Editing a nanobody against a Crp/Fnr family regulator

The target, a Crp/Fnr family transcriptional regulator from Aquabacterium sp. (possibly one domain of it): MSHAAPQTLAAKAILHEPGEQGQVWRLMDGALRLDEVDASGDRRFAGLLLPGDLVGGEMLTLGVYAMRAQALVPVRLLPVQSTQGAPVSPEAALQSFVRMQQRTAALMSMRSGTAEERVSRLILLLAGHDDDRVVLPILKDMADITDLAMESVSRVMSKLKQAGALIERGRRHLFALRRSQLLASPSQFALMGS

The starting nanobody: QVQLQESGGGLVQAGGSLRLSCAASGNIRSNSLMGWYRQAPGKEREFVAGILGNGLILYADSVKGRFTISRDNAKNTVYLQMNSLKPEDTAVYYCAVFQFPRFFFFFLLPYWGQGTQVTVSS

Backbone model:
Amino acid sequence: MSHAAPQTLAAKAILHEPGEQGQVWRLMDGALRLDEVDASGDRRFAGLLLPGDLVGGEMLTLGVYAMRAQALVPVRLLPVQSTQGAPVSPEAALQSFVRMQQRTAALMSMRSGTAEERVSRLILLLAGHDDDRVVLPILKDMADITDLAMESVSRVMSKLKQAGALIERGRRHLFALRRSQLLASPSQFALMGS
Amino acid sequence: QVQLQESGGGLVQAGGSLRLSCAASGNIRSNSLMGWYRQAPGKEREFVAGILGNGLILYADSVKGRFTISRDNAKNTVYLQMNSLKPEDTAVYYCAVFQFPRFFFFFLLPYWGQGTQVTVSS
Repeated sequence: MSHAAPQTLAAKAILHEPGEQGQVWRLMDGALRLDEVDASGDRRFAGLLLPGDLVGGEMLTLGVYAMRAQALVPVRLLPVQSTQGAPVSPEAALQSFVRMQQRTAALMSMRSGTAEERVSRLILLLAGHDDDRVVLPILKDMADITDLAMESVSRVMSKLKQAGALIERGRRHLFALRRSQLLASPSQFALMGS
Repeated sequence: QVQLQESGGGLVQAGGSLRLSCAASGNIRSNSLMGWYRQAPGKEREFVAGILGNGLILYADSVKGRFTISRDNAKNTVYLQMNSLKPEDTAVYYCAVFQFPRFFFFFLLPYWGQGTQVTVSS
């Protein structure tokens, strides 16, 4: 079995489409969105992948990608190497199950509550436990993840900037983060597995 | 639970055609993949074709352009039209339903039919 090289992708880059076959990756840095894509090419947000997650894992069960994977922010990926035809180890399977539960819980929390709560939880989730900085996706991506109108996300972002909770630090949506001024609790970041 | 019954297999000459049917009973969620897998002797089961609940159709590269999958939602039945058959298409063909939670993709437990034999002679 040949090895694929490590890969980086810019924000918005598409890693794979439904119907393709290819590699399974481990997400090392950044974030990806998963989308259902219908026959007319229209997409609906279906999932969020964070560092530590498997990307394209449906290849292991379906033998084909069923979703589009697209970078929300710049990402770094490492190929997953496994013995051909062999099952993953029990430990790796349990780890993947735990991560999947964590991602489901995180997604549910980011799609319920007030707009401020949802956006704050998303920002904290993307920043992680030990980072006072965050690279944020574009407003449309944030709206899709939080199930909010773009105007609602924009309003919350303006409020957070004016309150000093987010301080723009240059290009590509890099912000300094003041965690004490956000509404969502830091305990949600335990779902990132760090 | 979902139960699946395949039919339509048989023996055919290379270059010929077959149509497989899979009738599903039980509760099938609208956000599922219904499709076909095959297993040749001594090989692992492999994806052939599938239809997602949103209407997207997926084919393995090895059958693209030769096989056509279709679905009759009123009858909960999926069909696989296999044209230009080759000896390497010889396998047991299994119908499968994967039910996808909207936000879960890693540990999907499929429902499988019992399989139908397709044999393509040269």

The site spanned target loops around Pro18 and Val64, strands bearing Val37, Asp38 and Ala46, and greasy helical surfaces at Leu62, Phe97 and Met100. The nanobody's framework met Leu62 and Val64, its CDR2 lay by Pro18 and Asp38, and its phenylalanine-rich CDR3 reached the helices. Numbering is sequential along each chain, with no antibody scheme applied.

All structures and binding effects here were computed, and none was measured in an experiment. Each mutant was built from and compared with the baseline, the best design up to then.

Mutant 1. Arginine went in place of Gly55 in CDR2, which grazed target Ala39, and proline in place of Phe104 in CDR3, which lay against target Met100 and Thr104. The pair was predicted to impair binding, and no reliable complex emerged. Proline removes an aromatic contact and constrains the backbone, while arginine adds bulk and charge, so either could have been responsible.

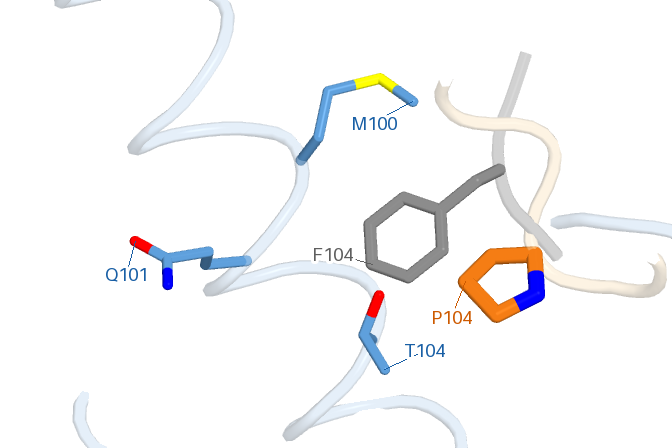
Proline in place of Phe104 near target Met100, Gln101 and Thr104, with the old side chain gray, the new one orange and target residues blue. The close-ups each come from a single predicted structure, whose polar contacts are dashed; the text goes by what most predictions agree on, which may be fewer bonds.

Mutant 2. This put valine in place of Leu56 and phenylalanine in place of Leu58. Both CDR2 leucines touched target Pro18, with Leu56 also meeting Asp38 and Leu58 meeting Gly19. It was a poorer predicted binder and could not be placed with confidence. Both replacements were hydrophobic, so shape may have mattered here.

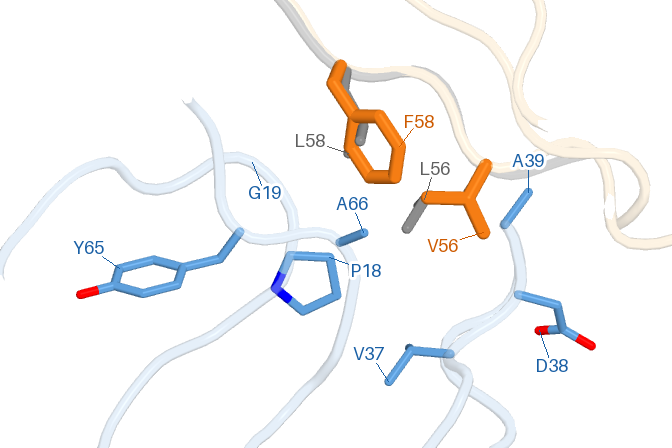
Valine in place of Leu56 and phenylalanine in place of Leu58, laid onto the earlier pose near target Pro18, Gly19 and Asp38.

Mutant 3. The only edit was serine in place of Arg29, a CDR1 residue with no lasting hold on the target. It was predicted to be helpful and entered the baseline. Serine made no regular contact either, and binder Phe100 and Phe103 actually lost some, so the contacts do not explain the gain.

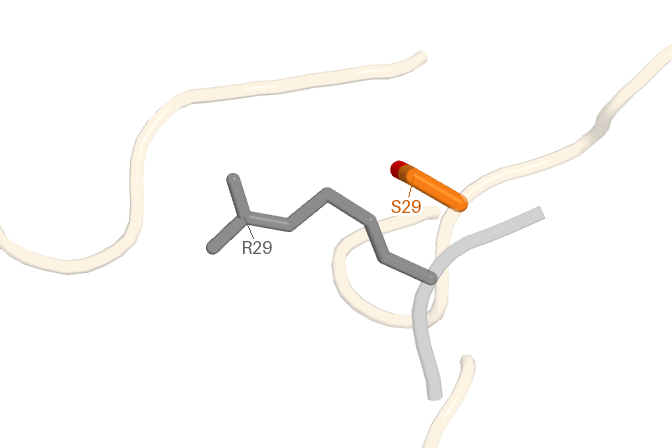
Serine in place of Arg29, with no target residue near enough to draw.

Mutant 4. Valine went in place of both Leu52 in CDR2, which brushed target Ala66, and Phe98 in CDR3, which rested on target Leu62. By the model, this mutant was far less likely to bind. Val98 still reached Leu62, but Val52 lost its light touch. Although binder Phe103 regained target Arg111, binder Phe107 and Leu108 let go of target Phe97 and Thr61, respectively. The smaller side chains may have supported CDR3 less well.

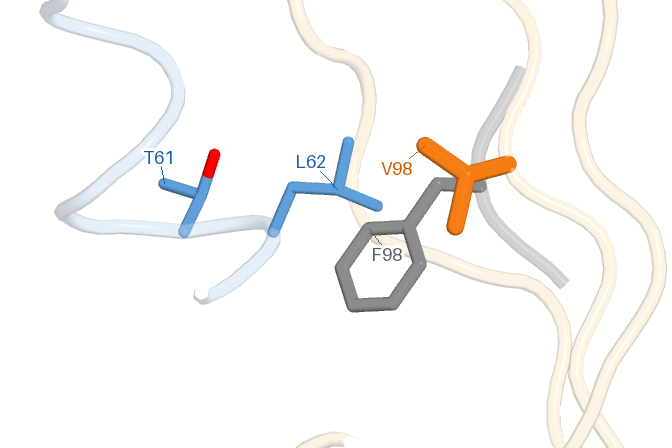
Valine in place of Phe98 beside target Thr61 and Leu62.

Mutant 5. The edits were tyrosine in place of Leu52, leucine in place of Phe98 and serine in place of Phe107. The old residues bordered target Ala66, Leu62 and the Phe97/Met100 patch, respectively. Predicted binding diminished sharply, and the placement was uncertain. Serine offers little to a greasy helix, but the other edits could equally have done the damage.

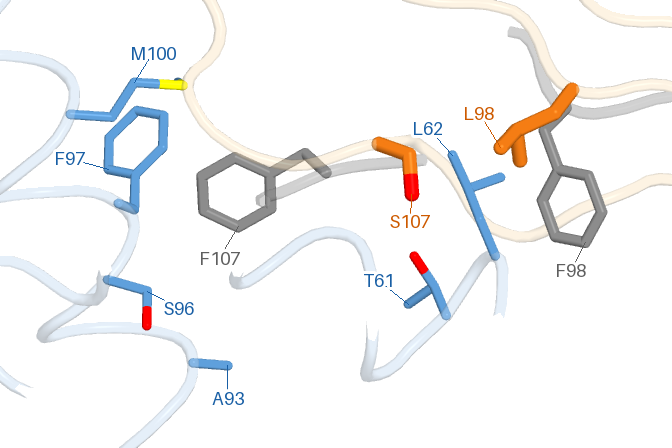
Serine in place of Phe107 and leucine in place of Phe98, laid onto the earlier pose near target Leu62, Phe97 and Met100.

Mutant 6. Tyrosine went in place of Phe107, whose ring sat against target Phe97 and Met100. The edit was predicted to be harmless, and the baseline was kept. Tyr107 had no persistent target contact, which suggests that this ring's contacts were dispensable in that background.

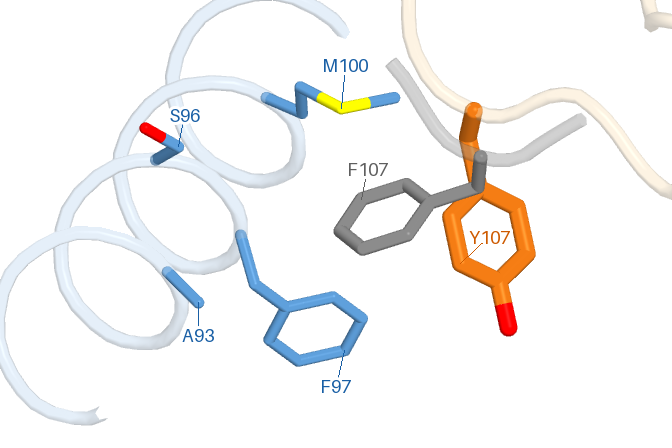
Tyrosine in place of Phe107 near target Ala93, Ser96, Phe97 and Met100.

Mutant 7. Leucine in place of Phe98 came with methionine in place of Phe107, replacing the rings on target Leu62 and on Phe97 and Met100. The result was a much poorer predicted binder with no dependable binding mode. Since Phe107's contacts had seemed dispensable, suspicion fell on losing Phe98, as in mutants 4 and 5, though that edit was never isolated.

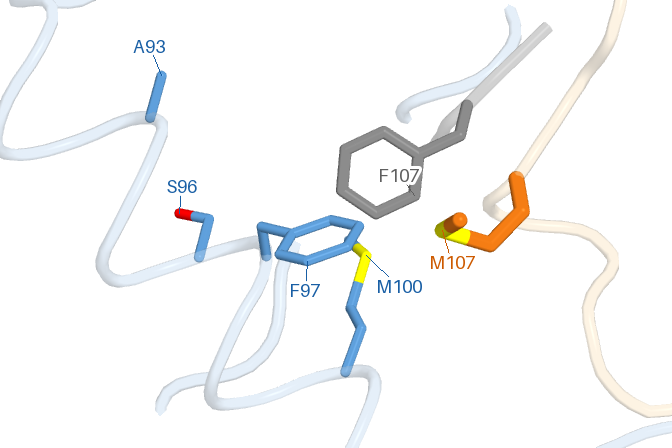
Methionine in place of Phe107 near target Ser96, Phe97 and Met100.

Mutant 8. This had tyrosine in place of Phe106, a CDR3 residue then touching target Leu54. Predicted binding was essentially unchanged, so the edit was not carried forward. Tyr106 hydrogen-bonded to the backbone of target Leu54 and met Gly57 and Met100, while binder Phe103 recovered target Phe45 and Arg111. The new bond may only have repaid the cost of taking a hydroxyl out of water.

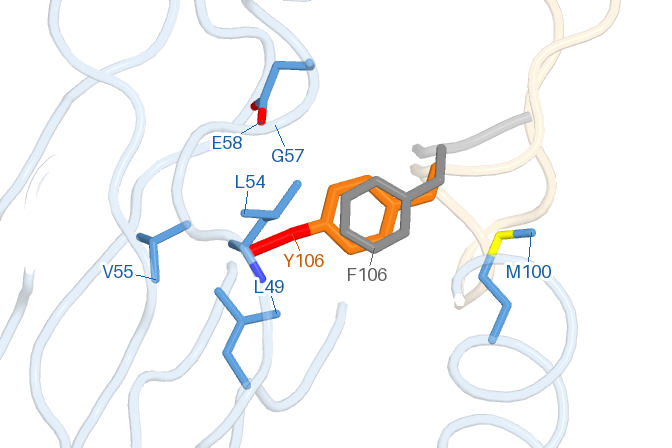
Tyrosine in place of Phe106 near target Leu54, Gly57 and Met100.

Mutant 9. Tyrosine went in place of Leu52, at the edge of target Ala66, and phenylalanine in place of CDR3's Arg102, which lay against the like-charged target Arg44. Together they were predicted to be very harmful, and the model found no convincing fit. Any relief of charge repulsion was apparently outweighed, perhaps by disturbing position 52 or by losing a useful arginine.

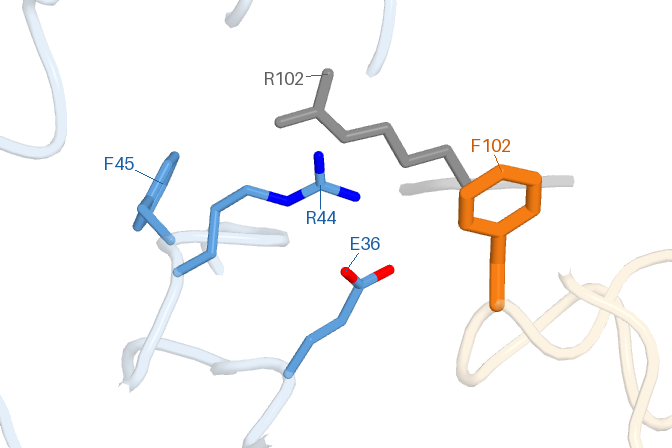
Phenylalanine in place of Arg102, laid onto the earlier pose near target Glu36, Arg44 and Phe45.

Mutant 10. Valine in place of Leu56, which touched target Pro18 and Asp38, was paired with isoleucine in place of CDR3's Leu108, which touched target Thr61 and Leu62. The model rated it less likely to bind. Val56 only skimmed Pro18 and Gly19, and Ile108 met target Glu58 and Thr61. Binder Phe103 gained a backbone hydrogen bond to target Ala46, but Phe107 lost target Met100. As in mutant 2, valine may have fitted position 56 poorly.

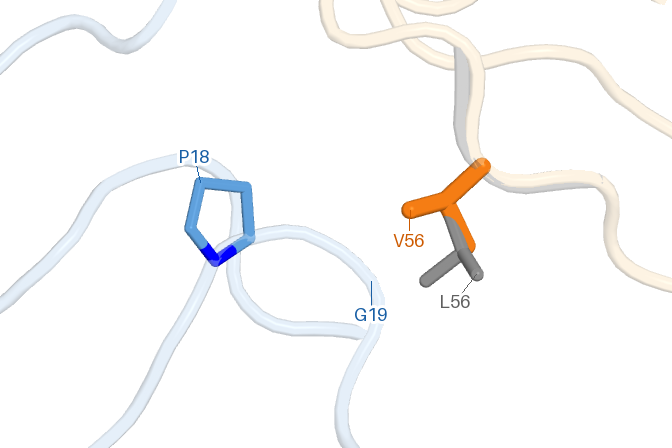
Valine in place of Leu56 near target Pro18 and Gly19, with the old binder laid onto the new pose.

Mutant 11. Within CDR3, tyrosine went in place of Phe100, which by then had no stable target contact, and alanine in place of Leu108, which leaned on target Thr61 and Leu62. This was predicted to boost binding greatly, and both edits joined the baseline. Tyr100 stayed off the target and Ala108 touched it only lightly. However, binder Phe105 gained contact with target Leu62 and a backbone hydrogen bond to Thr61, and binder Phe103 exchanged target Leu107 for Glu36. Less bulk at 108 may have let the loop settle, though neither edit was tested alone.

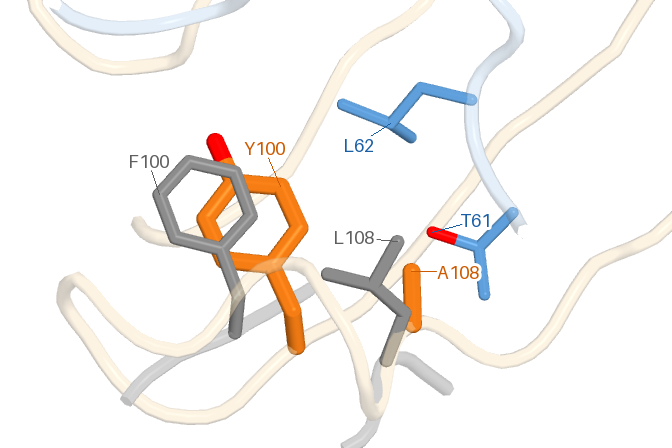
Alanine in place of Leu108 and tyrosine in place of Phe100, with target Thr61 and Leu62.

Mutant 12. Tyrosine went in place of both Leu56, then against target Pro18, Val37 and Asp38, and Phe107, against target Ser96, Phe97 and Met100. The combination was predicted to impair binding severely. Both tyrosines kept those partners and Tyr107 added a hydrogen bond to the Phe97 backbone, while binder Phe103 lost target Glu36. The contacts hardly explain so large a drop. Tyr107 had been neutral in an earlier baseline, which tentatively implicates Tyr56.

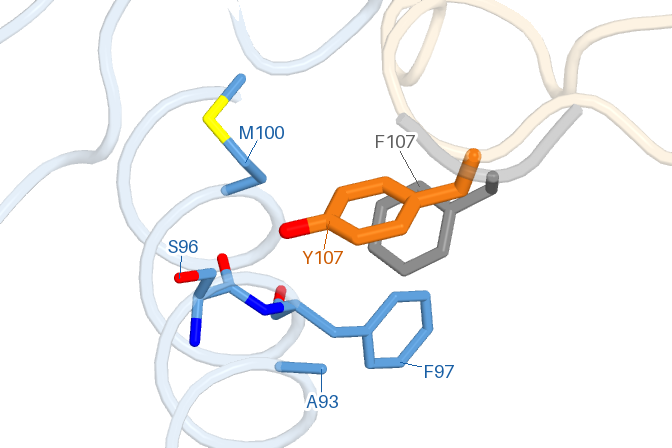
Tyrosine in place of Phe107 beside target Ser96, Phe97 and Met100.

Mutant 13. This combined alanine in place of CDR1's Leu33, which grazed target Leu62 and Val64, with tryptophan in place of Leu58, which covered target Pro18 and Gly19. Binding became far less likely by the model, with no trustworthy arrangement of the chains. A large ring may not suit position 58, consistent with mutant 2, or trimming Leu33 may have left a gap.

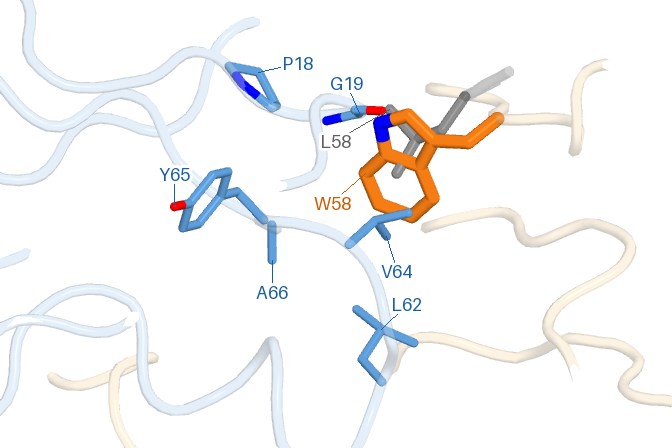
Tryptophan in place of Leu58 near target Pro18, Gly19 and Val64.

Mutant 14. Valine went in place of Leu52, serine in place of Gly55 and tryptophan in place of Phe106. The first two old residues brushed target Ala66 and Ala39, while Phe106 nestled among target Leu54, Gly57, Leu60, Val88 and Ser96. These edits were predicted to diminish binding greatly and left the docking unresolved. Tryptophan may have overfilled that pocket, but every mutant altering Leu52 had fared very poorly.

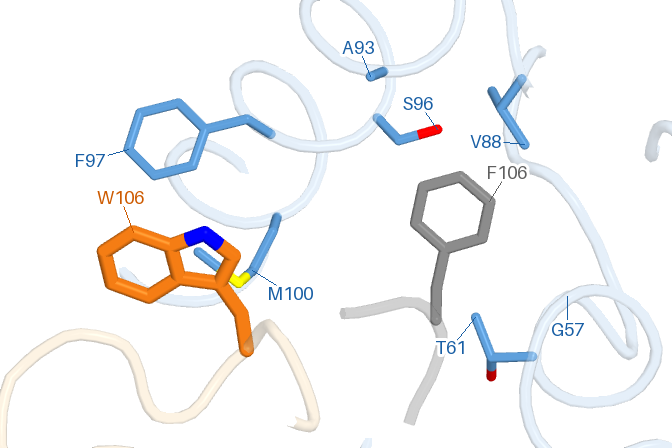
Tryptophan in place of Phe106, laid onto the earlier pose near target Gly57, Val88 and Ser96.

Mutant 15. The edits were tyrosine in place of Ser32 in CDR1, proline in place of Ile57 in CDR2 and isoleucine in place of Phe106. Of the old residues, only Phe106 consistently engaged the target, in the same pocket. This was a better predicted binder and became the baseline. Tyr32 and Pro57 made no regular contact, and Ile106 sat loosely by target Leu54, Leu60, Thr61, Ser96 and Met100. Binder Leu33, Leu52 and Phe98 gained firm contact with target Leu62, Ala66 and Thr61, respectively. The nanobody may have seated more snugly, but no single edit can take the credit.

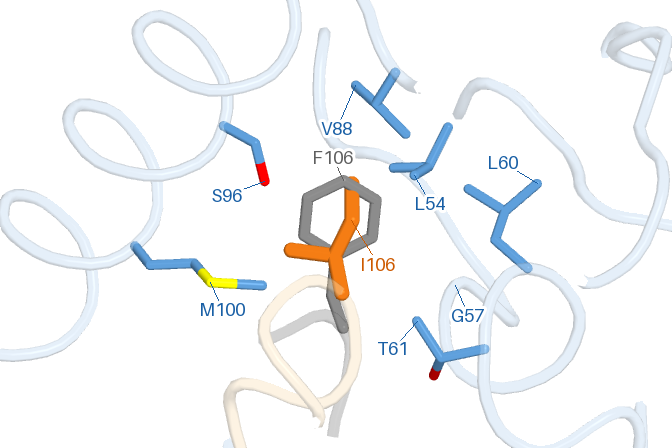
Isoleucine in place of Phe106 among target Leu54, Leu60, Thr61, Ser96 and Met100.

Mutant 15 was the best overall, a far better predicted binder than the start, with a confidently modelled interface. It carried Ser29, Tyr32, Pro57, Tyr100, Ile106 and Ala108.

The final sequence: QVQLQESGGGLVQAGGSLRLSCAASGNISSNYLMGWYRQAPGKEREFVAGILGNGLPLYADSVKGRFTISRDNAKNTVYLQMNSLKPEDTAVYYCAVFQYPRFFFIFALPYWGQGTQVTVSS

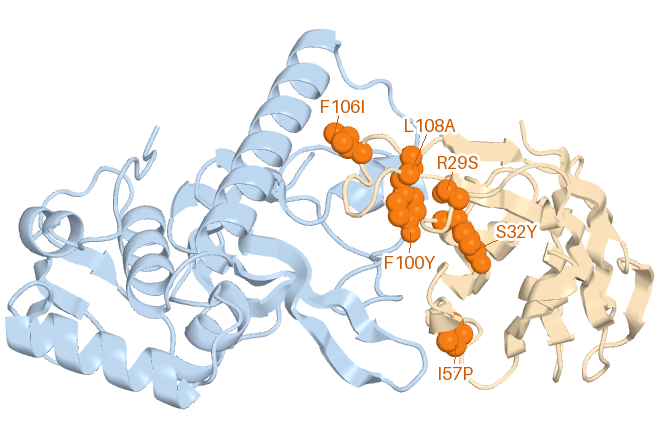
The whole final complex, with the target pale blue, the binder pale orange and side chains that differ from the start as orange spheres.

For this target, the predictions favored hydrophobic cover around its Thr61, Leu62, Val64 and Ala66, supplied by binder Leu33, Tyr37, Phe47, Leu52, Phe98 and Phe105. Leucines at binder positions 56 and 58 suited the target's Pro18 loop, while binder Phe103, Phe104 and Phe107 covered target Met67, Met100 and Phe97, respectively. Polar anchors came from binder Tyr37 and Asn54, hydrogen-bonded to the target backbone at Leu62 and Val37, and from binder Arg102, which ended in a salt bridge with target Glu36.

The predictions also favored alanine at binder position 108 and isoleucine at 106, each alongside its companion edits. They argued against replacing binder Leu52, Leu56 or Phe98, or putting an aromatic ring at 58, although those warnings all rest on combined edits. Extra hydrogen bonds alone were a poor guide, and every edit carried forward left a side chain with little or no direct target contact.